Scientist: The target is the bacterial protein CcdB: MSKRVLVVDDSNLMRHCIVSCLAEAGHSVVGKARDGGEAVALYRELLPDVVTMDVTMRGKDGIAAAREILDFDPGASIVFYTLIEGPGIAKQLKEIPMLNVIRKGDEQELLRALEAKA

The starting design is a 77-residue minibinder: RREMLKKLEKIYKKFLKGDDEEKKKLFKKYYKEGIKFVKAVLGKEEAKEILREMKELAKKVPPEITIRLILRFFLTQ

Predicted structure:
């Protein structure tokens, strides 16, 4: 089933990779954001089916953005797609139940998380 | 640029079939050709940023994943 996806990552390389991966799987990328502030603004505008969210970004990080999105839309579907998990980040992610955390490069796991209900 | 992509794809396919030593050799060859591609296709500032991102990716992610992500990026260019 095709999903409308908002892609959030401050890496140009990774945004292209994620967009390519999603398009290949038949999903639609309806917006792209480089930081958490843009992510929140675009979520409100686009109301996507799911967000792929980087955690570590300049300015508003992905955890803060996810919290704001969920405050606005408690039914939001957010999948974290990240390279590095430190102990502090892992603890913060546990505080947001029902969100998947997928390691960057695990494209099949990303697609499975995207296509599952939160 | 088409020809560069064909070369990169060929190296990648050989990489997938290689043993550990062949994979190391082919990764280095792929990476050198990737630097050439980036410099040839992207503007000066964008190329600098992408080369930095490629270096960080190679440091943090296993070679098989690194080479696949970089190829996927190149194919969007």
């Amino acid at each position: 089933m095709s999903k409308r996806v908002l892609v959030v990552d401050d890496s140009n390389l990774m945004r292209h990779c994620i967009v390519s991966c999603l398009a290949e799987a038949g999903h639609s990328v309806v917006g792209k954001a480089r930081d958490g502030g843009e992510a929140v603004a675009l979520y409100r505008e686009l109301l996507p089916d799911v967000v792929t969210m980087d955690v570590t970004m300049r300015g508003k990080d992905g955890i803060a953005a996810a919290r704001e999105i969920l405050d606005f839309d408690p039914g939001a579907s957010i999948v974290f797609y990240t390279l590095i998990e430190g102990p502090g980040i892992a603890k913060q992610l546990k505080e947001i139940p029902m969100l998947n955390v997928i390691r960057k490069g695990d494209e099949q796991e990303l697609l499975r998380a995207l296509e599952a209900k939160a | 640029r088409r020809e560069m992509l064909k070369k990169l794809e060929k190296i990648y396919k050989k990489f997938l079939k290689g043993d550990d030593e062949e994979k190391k050799k082919l990764f280095k060859k792929y990476y050198k050709e990737g630097i050439k591609f980036v410099k040839a296709v992207l503007g000066k500032e964008e190329a600098k940023e992408i080369l930095r991102e490629m270096k960080e990716l190679a440091k943090k992610v296993p070679p098989e994943i690194t080479i696949r992500l970089i190829l996927r990026f190149f194919l969007t260019q």

How does it sit?

Colleague: It binds through its third and fourth helices in the model. The binder's Ile50, Glu53 and Phe73 gather around target Leu13, while Leu69 rests on target Cys17. Binder Ile65 and Arg68 meet the target loop at Gly105, and Arg72 reaches target Glu24 and Glu107. All structures and binding effects here are computed estimates that only experiments could confirm.

Scientist: What happens with Leu57Tyr + Pro62Glu?

Colleague: Predicted binding is far weaker. Leu57, in helix 3, only grazes target Leu13 and Leu83, and loop residue Pro62 has no lasting contact, yet the variant cannot be placed reliably. Tyrosine may crowd the interface, or losing proline may loosen the loop. The starting design remains the baseline.

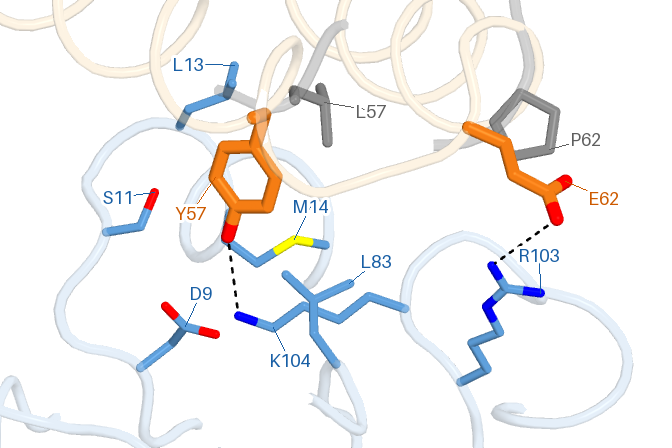
Leu57Tyr + Pro62Glu, with old side chains gray, new ones orange and target residues, including Leu13 and Leu83, blue. Only one of the repeated predictions is pictured each time, with dashes for its possible hydrogen bonds; a bond that most other predictions lack is treated as absent in the text.

Scientist: And Asp19Asn + Glu53Asp?

Colleague: This variant ranks higher and becomes the baseline. Loop position 19 has no stable target contact either way. In helix 3, Asp53 gives up glutamate's hydrogen bond to target Ser11 but bonds to the backbone of Asn12 as well as Leu13. The shorter carboxylate plausibly suits the exposed amides at the start of that target helix. Binder Glu49 also gains a hydrogen bond to Asn12, and Met54 settles against Leu13. Still, neither edit is tested alone.

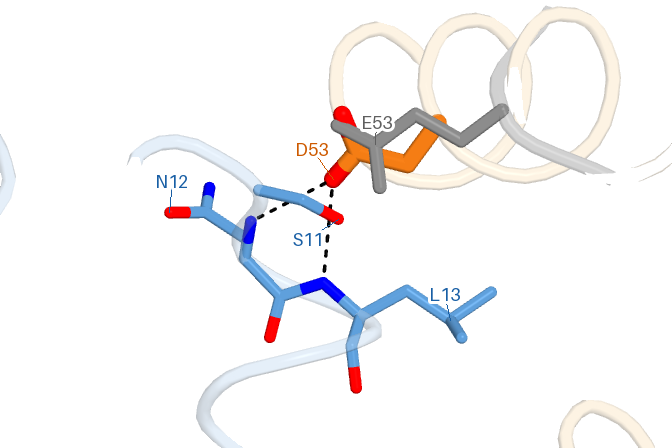
Glu53Asp beside target Ser11, Asn12 and Leu13.

Scientist: How does Asp53His + Arg72Gln compare?

Colleague: It is expected to reduce affinity greatly, and no dependable binding mode emerges. Arg72, in helix 4, lies along target Cys17 and Cys21, hydrogen-bonds to Ser20 and forms salt bridges with Glu24 and Glu107. Neutral glutamine cannot make those bridges, and histidine may fit poorly where Asp53 meets the target backbone.

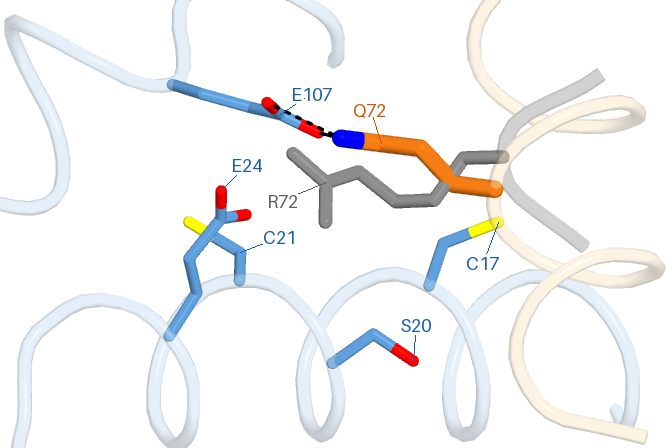
Arg72Gln with target Cys17, Ser20, Cys21, Glu24 and Glu107.

Scientist: What about Arg1Ser + Lys6Arg?

Colleague: Predicted affinity is higher, so both edits join the baseline. Position 1 is at the binder's tip and position 6 in helix 1. Neither holds a target contact before or after, so the contacts do not explain the gain.

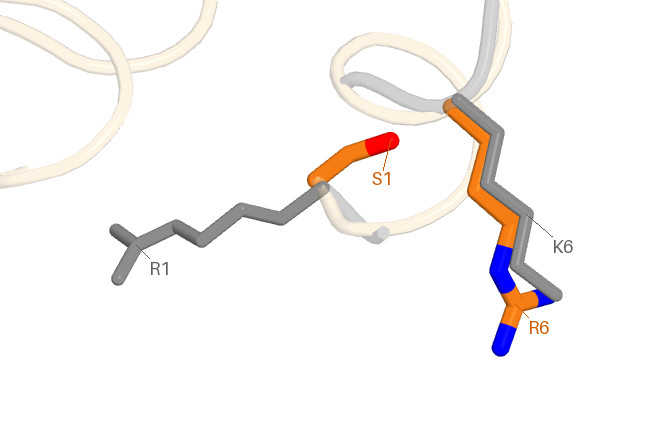
Arg1Ser + Lys6Arg, with no target residue near enough to show.

Scientist: What does Asp53Ser + Leu69Glu do?

Colleague: It makes a much poorer predicted binder, with no reliable placement. Leu69, in helix 4, sits against target Cys17 and Gly105, where glutamate would probably bury a charge without a partner. Serine also lacks the carboxylate that Asp53 offers the target backbone.

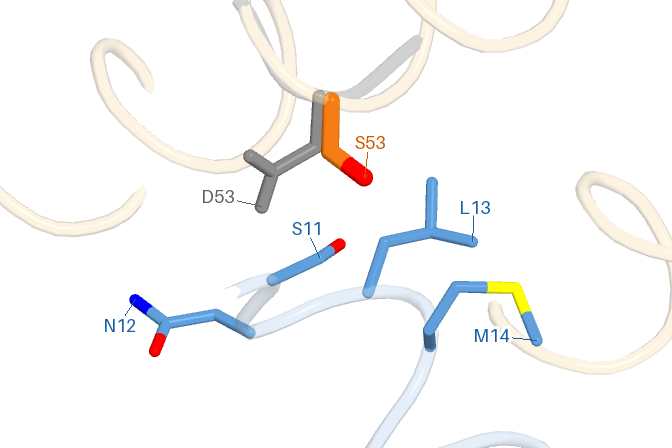
Asp53Ser overlaid on the baseline pose, near target Ser11, Asn12, Leu13 and Met14.

Scientist: And Asp53Glu + Leu69Phe?

Colleague: That ranks far lower. Glu53 recovers the hydrogen bond to target Ser11 but loses the one to the Asn12 backbone. Phe69 keeps leucine's partners and adds target Met14 and Lys104. Touching more residues need not mean fitting better: the ring may be too bulky, the glutamate too long, or both.

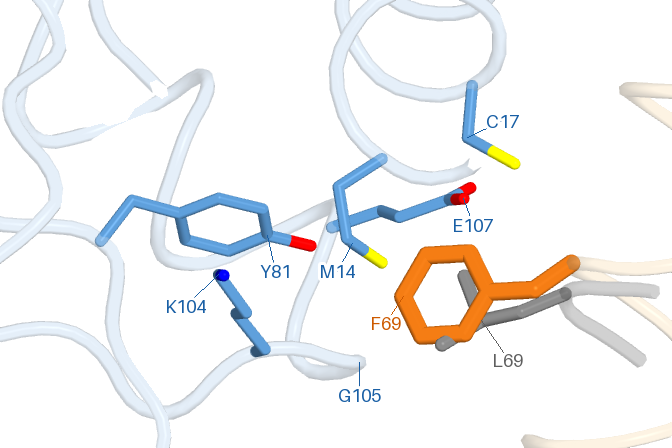
Leu69Phe among target residues including Met14, Cys17, Lys104 and Gly105.

Scientist: How about Arg68Lys + Leu69Asn?

Colleague: Predicted binding is much weaker, and the docking becomes uncertain. Arg68, in helix 4, hydrogen-bonds to the backbone of target Gly105. Lysine keeps the charge but may miss that bond, while asparagine puts a polar amide where leucine supplies nonpolar packing.

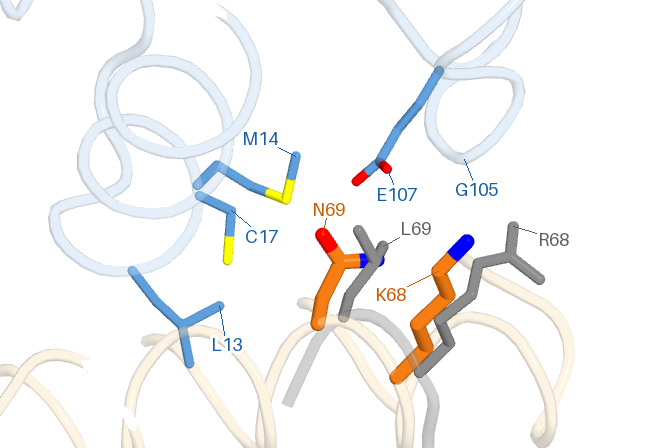
Arg68Lys + Leu69Asn near target Met14, Cys17, Gly105 and Glu107.

Scientist: What comes of Glu49Asp + Leu57Val?

Colleague: Predicted affinity is lower. In helix 3, Asp49 only brushes target Asn12, losing glutamate's hydrogen bond. Val57 packs against target Met14, which leucine hardly reaches. Aspartate and valine both favor helices less than the residues they replace, which may contribute.

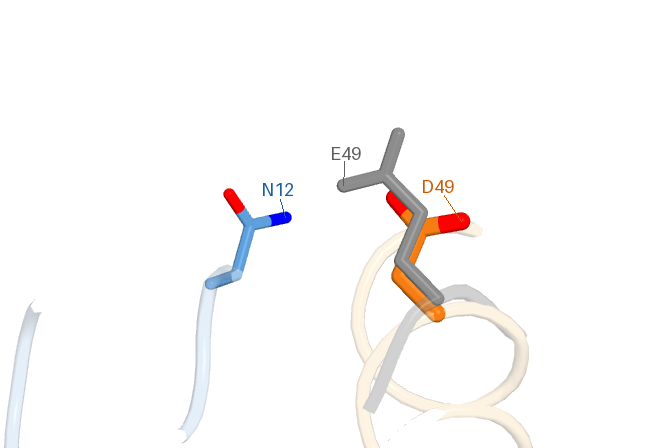
Glu49Asp beside target Asn12.

Scientist: And Asp53Glu + Val61Phe?

Colleague: It is a far poorer predicted binder. Here Glu53 keeps the backbone bonds to target Asn12 and Leu13 and adds a bond to Ser11. Loop residue 61 still touches target Leu83 and, as phenylalanine, reaches Lys104. Binder Leu57 gains packing against Leu13, while Glu49 loses its bond to Asn12. These contacts hardly explain so large a drop, though strain from the bigger side chains is possible.

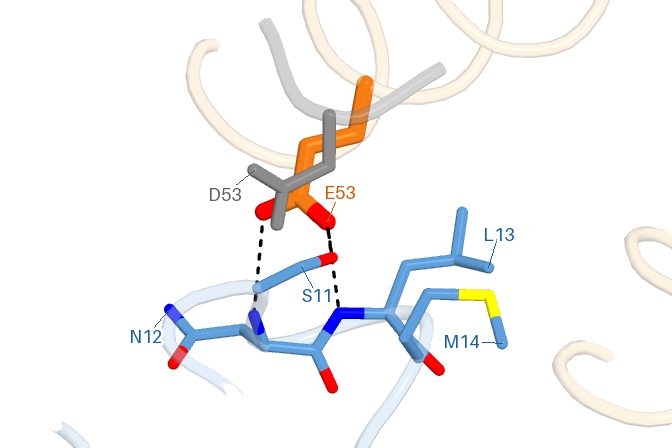
Asp53Glu with target Ser11, Asn12, Leu13 and Met14.

Scientist: Where does Lys60Leu + Arg72Phe land?

Colleague: It ranks far below the baseline and has no convincing bound arrangement. Lys60, at the end of helix 3, leans on target Leu83 and pairs with Glu85. Both edits replace a positive charge facing target glutamates with a hydrophobic group, so lost salt bridges are a likely cause.

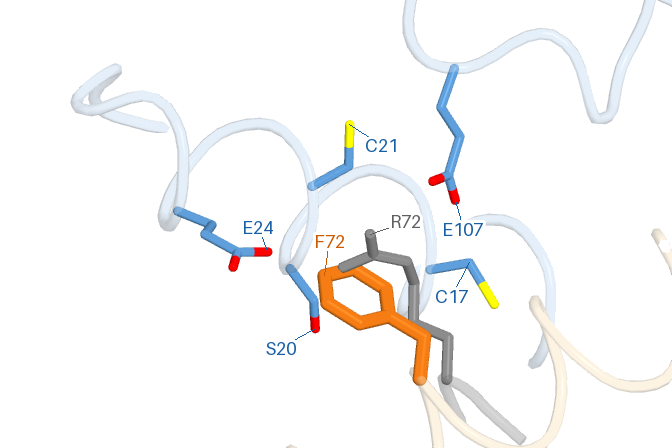
Arg72Phe with target Cys17, Ser20, Cys21, Glu24 and Glu107.

Scientist: What about Ile50Asn + Phe73His?

Colleague: The pair is expected to reduce affinity sharply, leaving the binder's position unresolved. Ile50, in helix 3, contacts target Asn12 and Leu13, and Phe73, in helix 4, contacts Leu13 and His16. Making both more polar probably spoils the hydrophobic cover around Leu13.

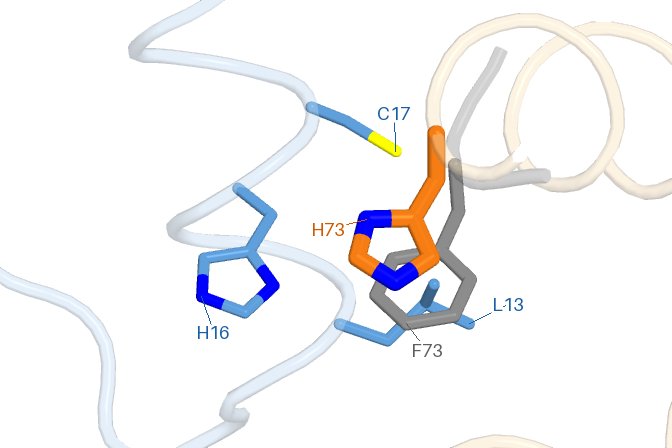
Phe73His near target Leu13, His16 and Cys17.

Scientist: And Met54Val + Arg72Leu?

Colleague: Predicted affinity is far lower, with no trustworthy pose. Valine may be too short to reach target Leu13 as Met54 does. Leucine could mimic arginine's nonpolar stem beside the target cysteines, but it offers nothing to Ser20, Glu24 or Glu107 in place of the polar bonds.

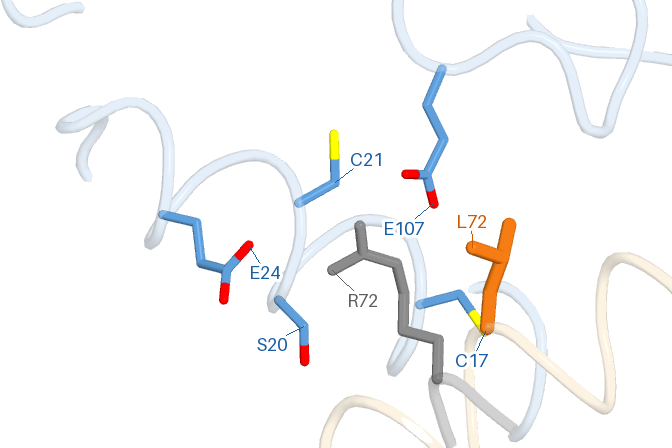
Arg72Leu with target Cys17, Ser20, Cys21, Glu24 and Glu107.

Scientist: How does Glu49Arg + Ile50Trp fare?

Colleague: It ranks much lower and finds no clear seat on the target. Tryptophan may not fit the space Ile50 fills beside target Asn12 and Leu13. Arginine also lengthens the side chain that bonds to Asn12 and reverses its charge, so either edit could be responsible.

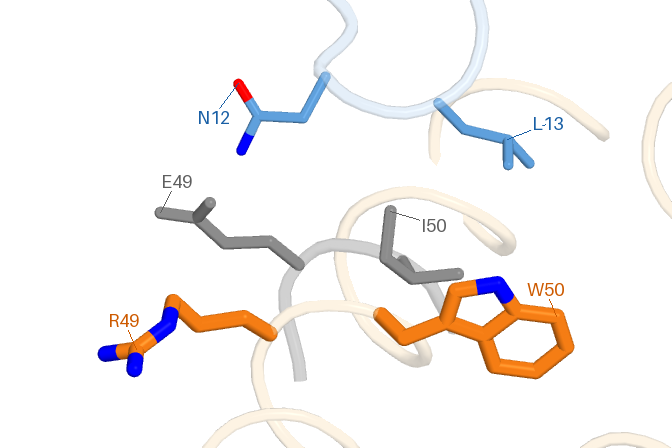
Glu49Arg + Ile50Trp beside target Asn12 and Leu13.

Scientist: What happens with Ile50Thr + Leu69Pro?

Colleague: Predicted binding is far weaker. Thr50 only skims target Leu13, and Pro69 touches Glu107 instead of Cys17 and Gly105. Binder Asp53 loses its backbone bonds and Val61 leaves target Leu83, while Leu57 picks up target Met14 and Arg68 pairs with Glu24. This suggests a shifted interface, perhaps because proline distorts helix 4 and threonine provides less nonpolar surface.

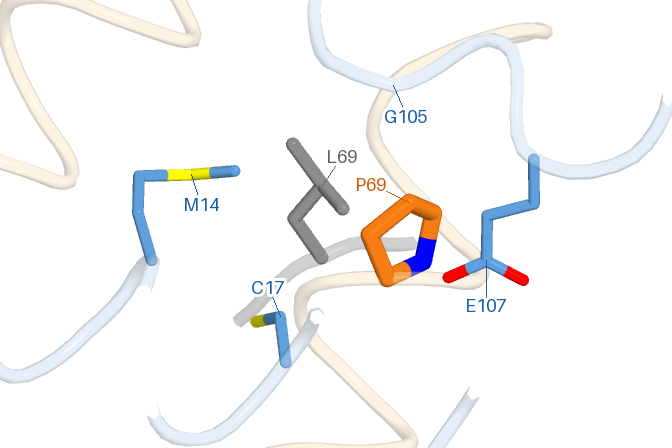
Leu69Pro near target Met14, Cys17, Gly105 and Glu107.

Scientist: And Glu49Thr + Val61Ala?

Colleague: This is expected to enhance affinity, and it becomes the baseline. Thr49 rests against target Asn12 instead of hydrogen-bonding to it, so that bond appears dispensable. Ala61 retains the contact with target Leu83. Binder Leu69 gains packing against Lys104 and Arg72 against Glu107, while Lys60 loses packing against Leu83 and Arg72 against Ser20. Smaller side chains may let the binder settle more comfortably, but the two edits' contributions cannot be separated.

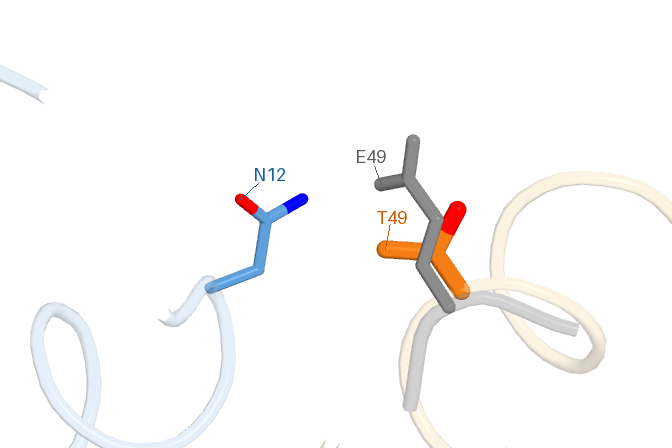
Glu49Thr beside target Asn12.

Scientist: What does Asp53Ser + Ile65Asp give?

Colleague: A much poorer predicted binder. Ile65, in helix 4, lightly touches target Leu83, Arg103 and Lys104, and aspartate there forms a salt bridge with Arg103. Ser53, however, keeps only its packing against target Leu13. The new bridge may not repay the lost backbone bonds, or the cost of drawing a charge out of water.

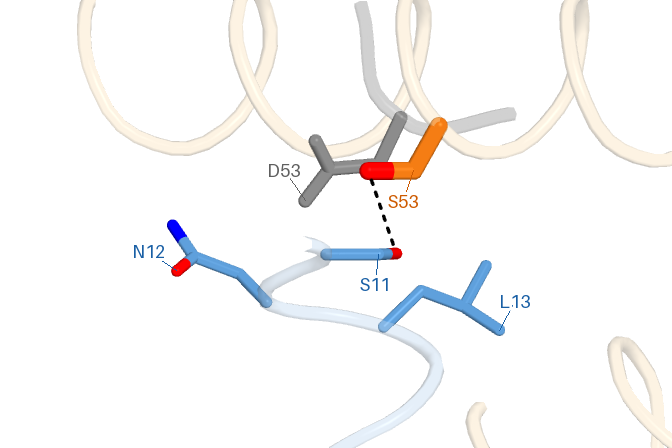
Asp53Ser with target Ser11, Asn12 and Leu13.

Scientist: How about Asp53Gly + Leu69Lys?

Colleague: Predicted affinity is much lower, and the complex is poorly defined. Glycine removes the side chain that engages the target backbone and may loosen helix 3. Lysine brings a positive charge to where Leu69 nestles against target Met14, Lys104 and Gly105, probably an unfavorable setting for it.

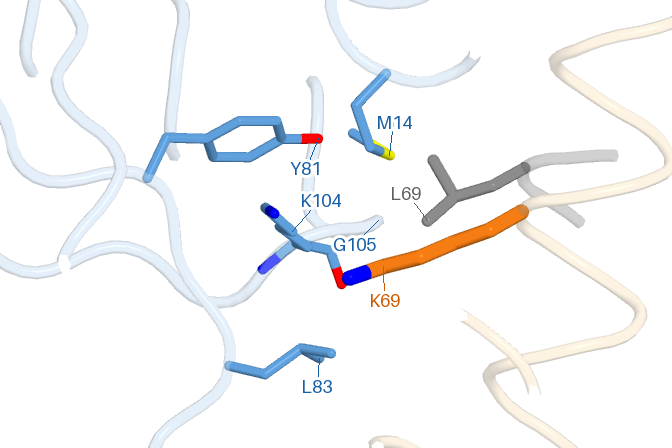
Leu69Lys overlaid on the baseline pose, near target Met14, Tyr81, Leu83, Lys104 and Gly105.

Scientist: Which design is best overall?

Colleague: The one carrying Arg1Ser + Lys6Arg + Asp19Asn + Glu49Thr + Glu53Asp + Val61Ala. It ranks far higher than the start, and its interface is predicted with confidence.

Its sequence is: SREMLRKLEKIYKKFLKGNDEEKKKLFKKYYKEGIKFVKAVLGKEEAKTILRDMKELAKKAPPEITIRLILRFFLTQ

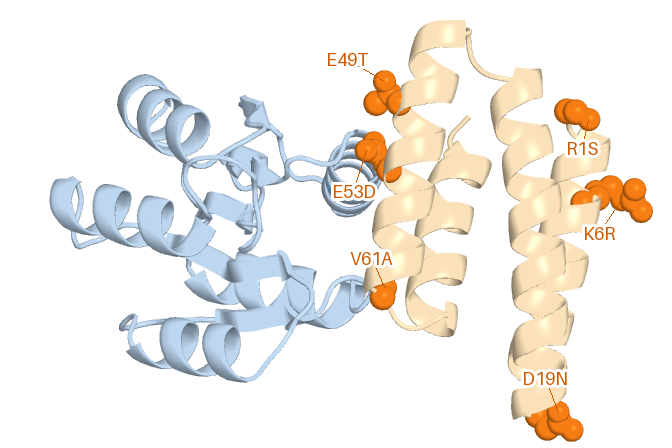
The final complex, with the target pale blue, the binder pale orange and side chains that differ from the start as orange spheres.

Scientist: So what does this target want from a binder?

Colleague: The predictions favor hydrophobic cover for target Leu13, supplied by binder Ile50, Met54 and Phe73, next to a short carboxylate at 53 that bonds to the Asn12 and Leu13 backbone. On helix 4, they favor leucine at 69 against target Met14, Lys104 and Gly105, and arginine at 72, whose stem covers the target cysteines while its tip engages Ser20, Glu24 and Glu107. Binder Arg68 and Thr76 add hydrogen bonds to target Gly105 and His16, respectively. At the edges, threonine at 49 with alanine at 61 is favored.

Because the edits come in pairs, rules for single positions remain inferences. With that limit, the predictions argue against replacing Asp53, removing the charge at 72, putting polar residues or proline at 69, making the cover over Leu13 more polar, or introducing aromatic bulk at 50, 57, 61 or 69.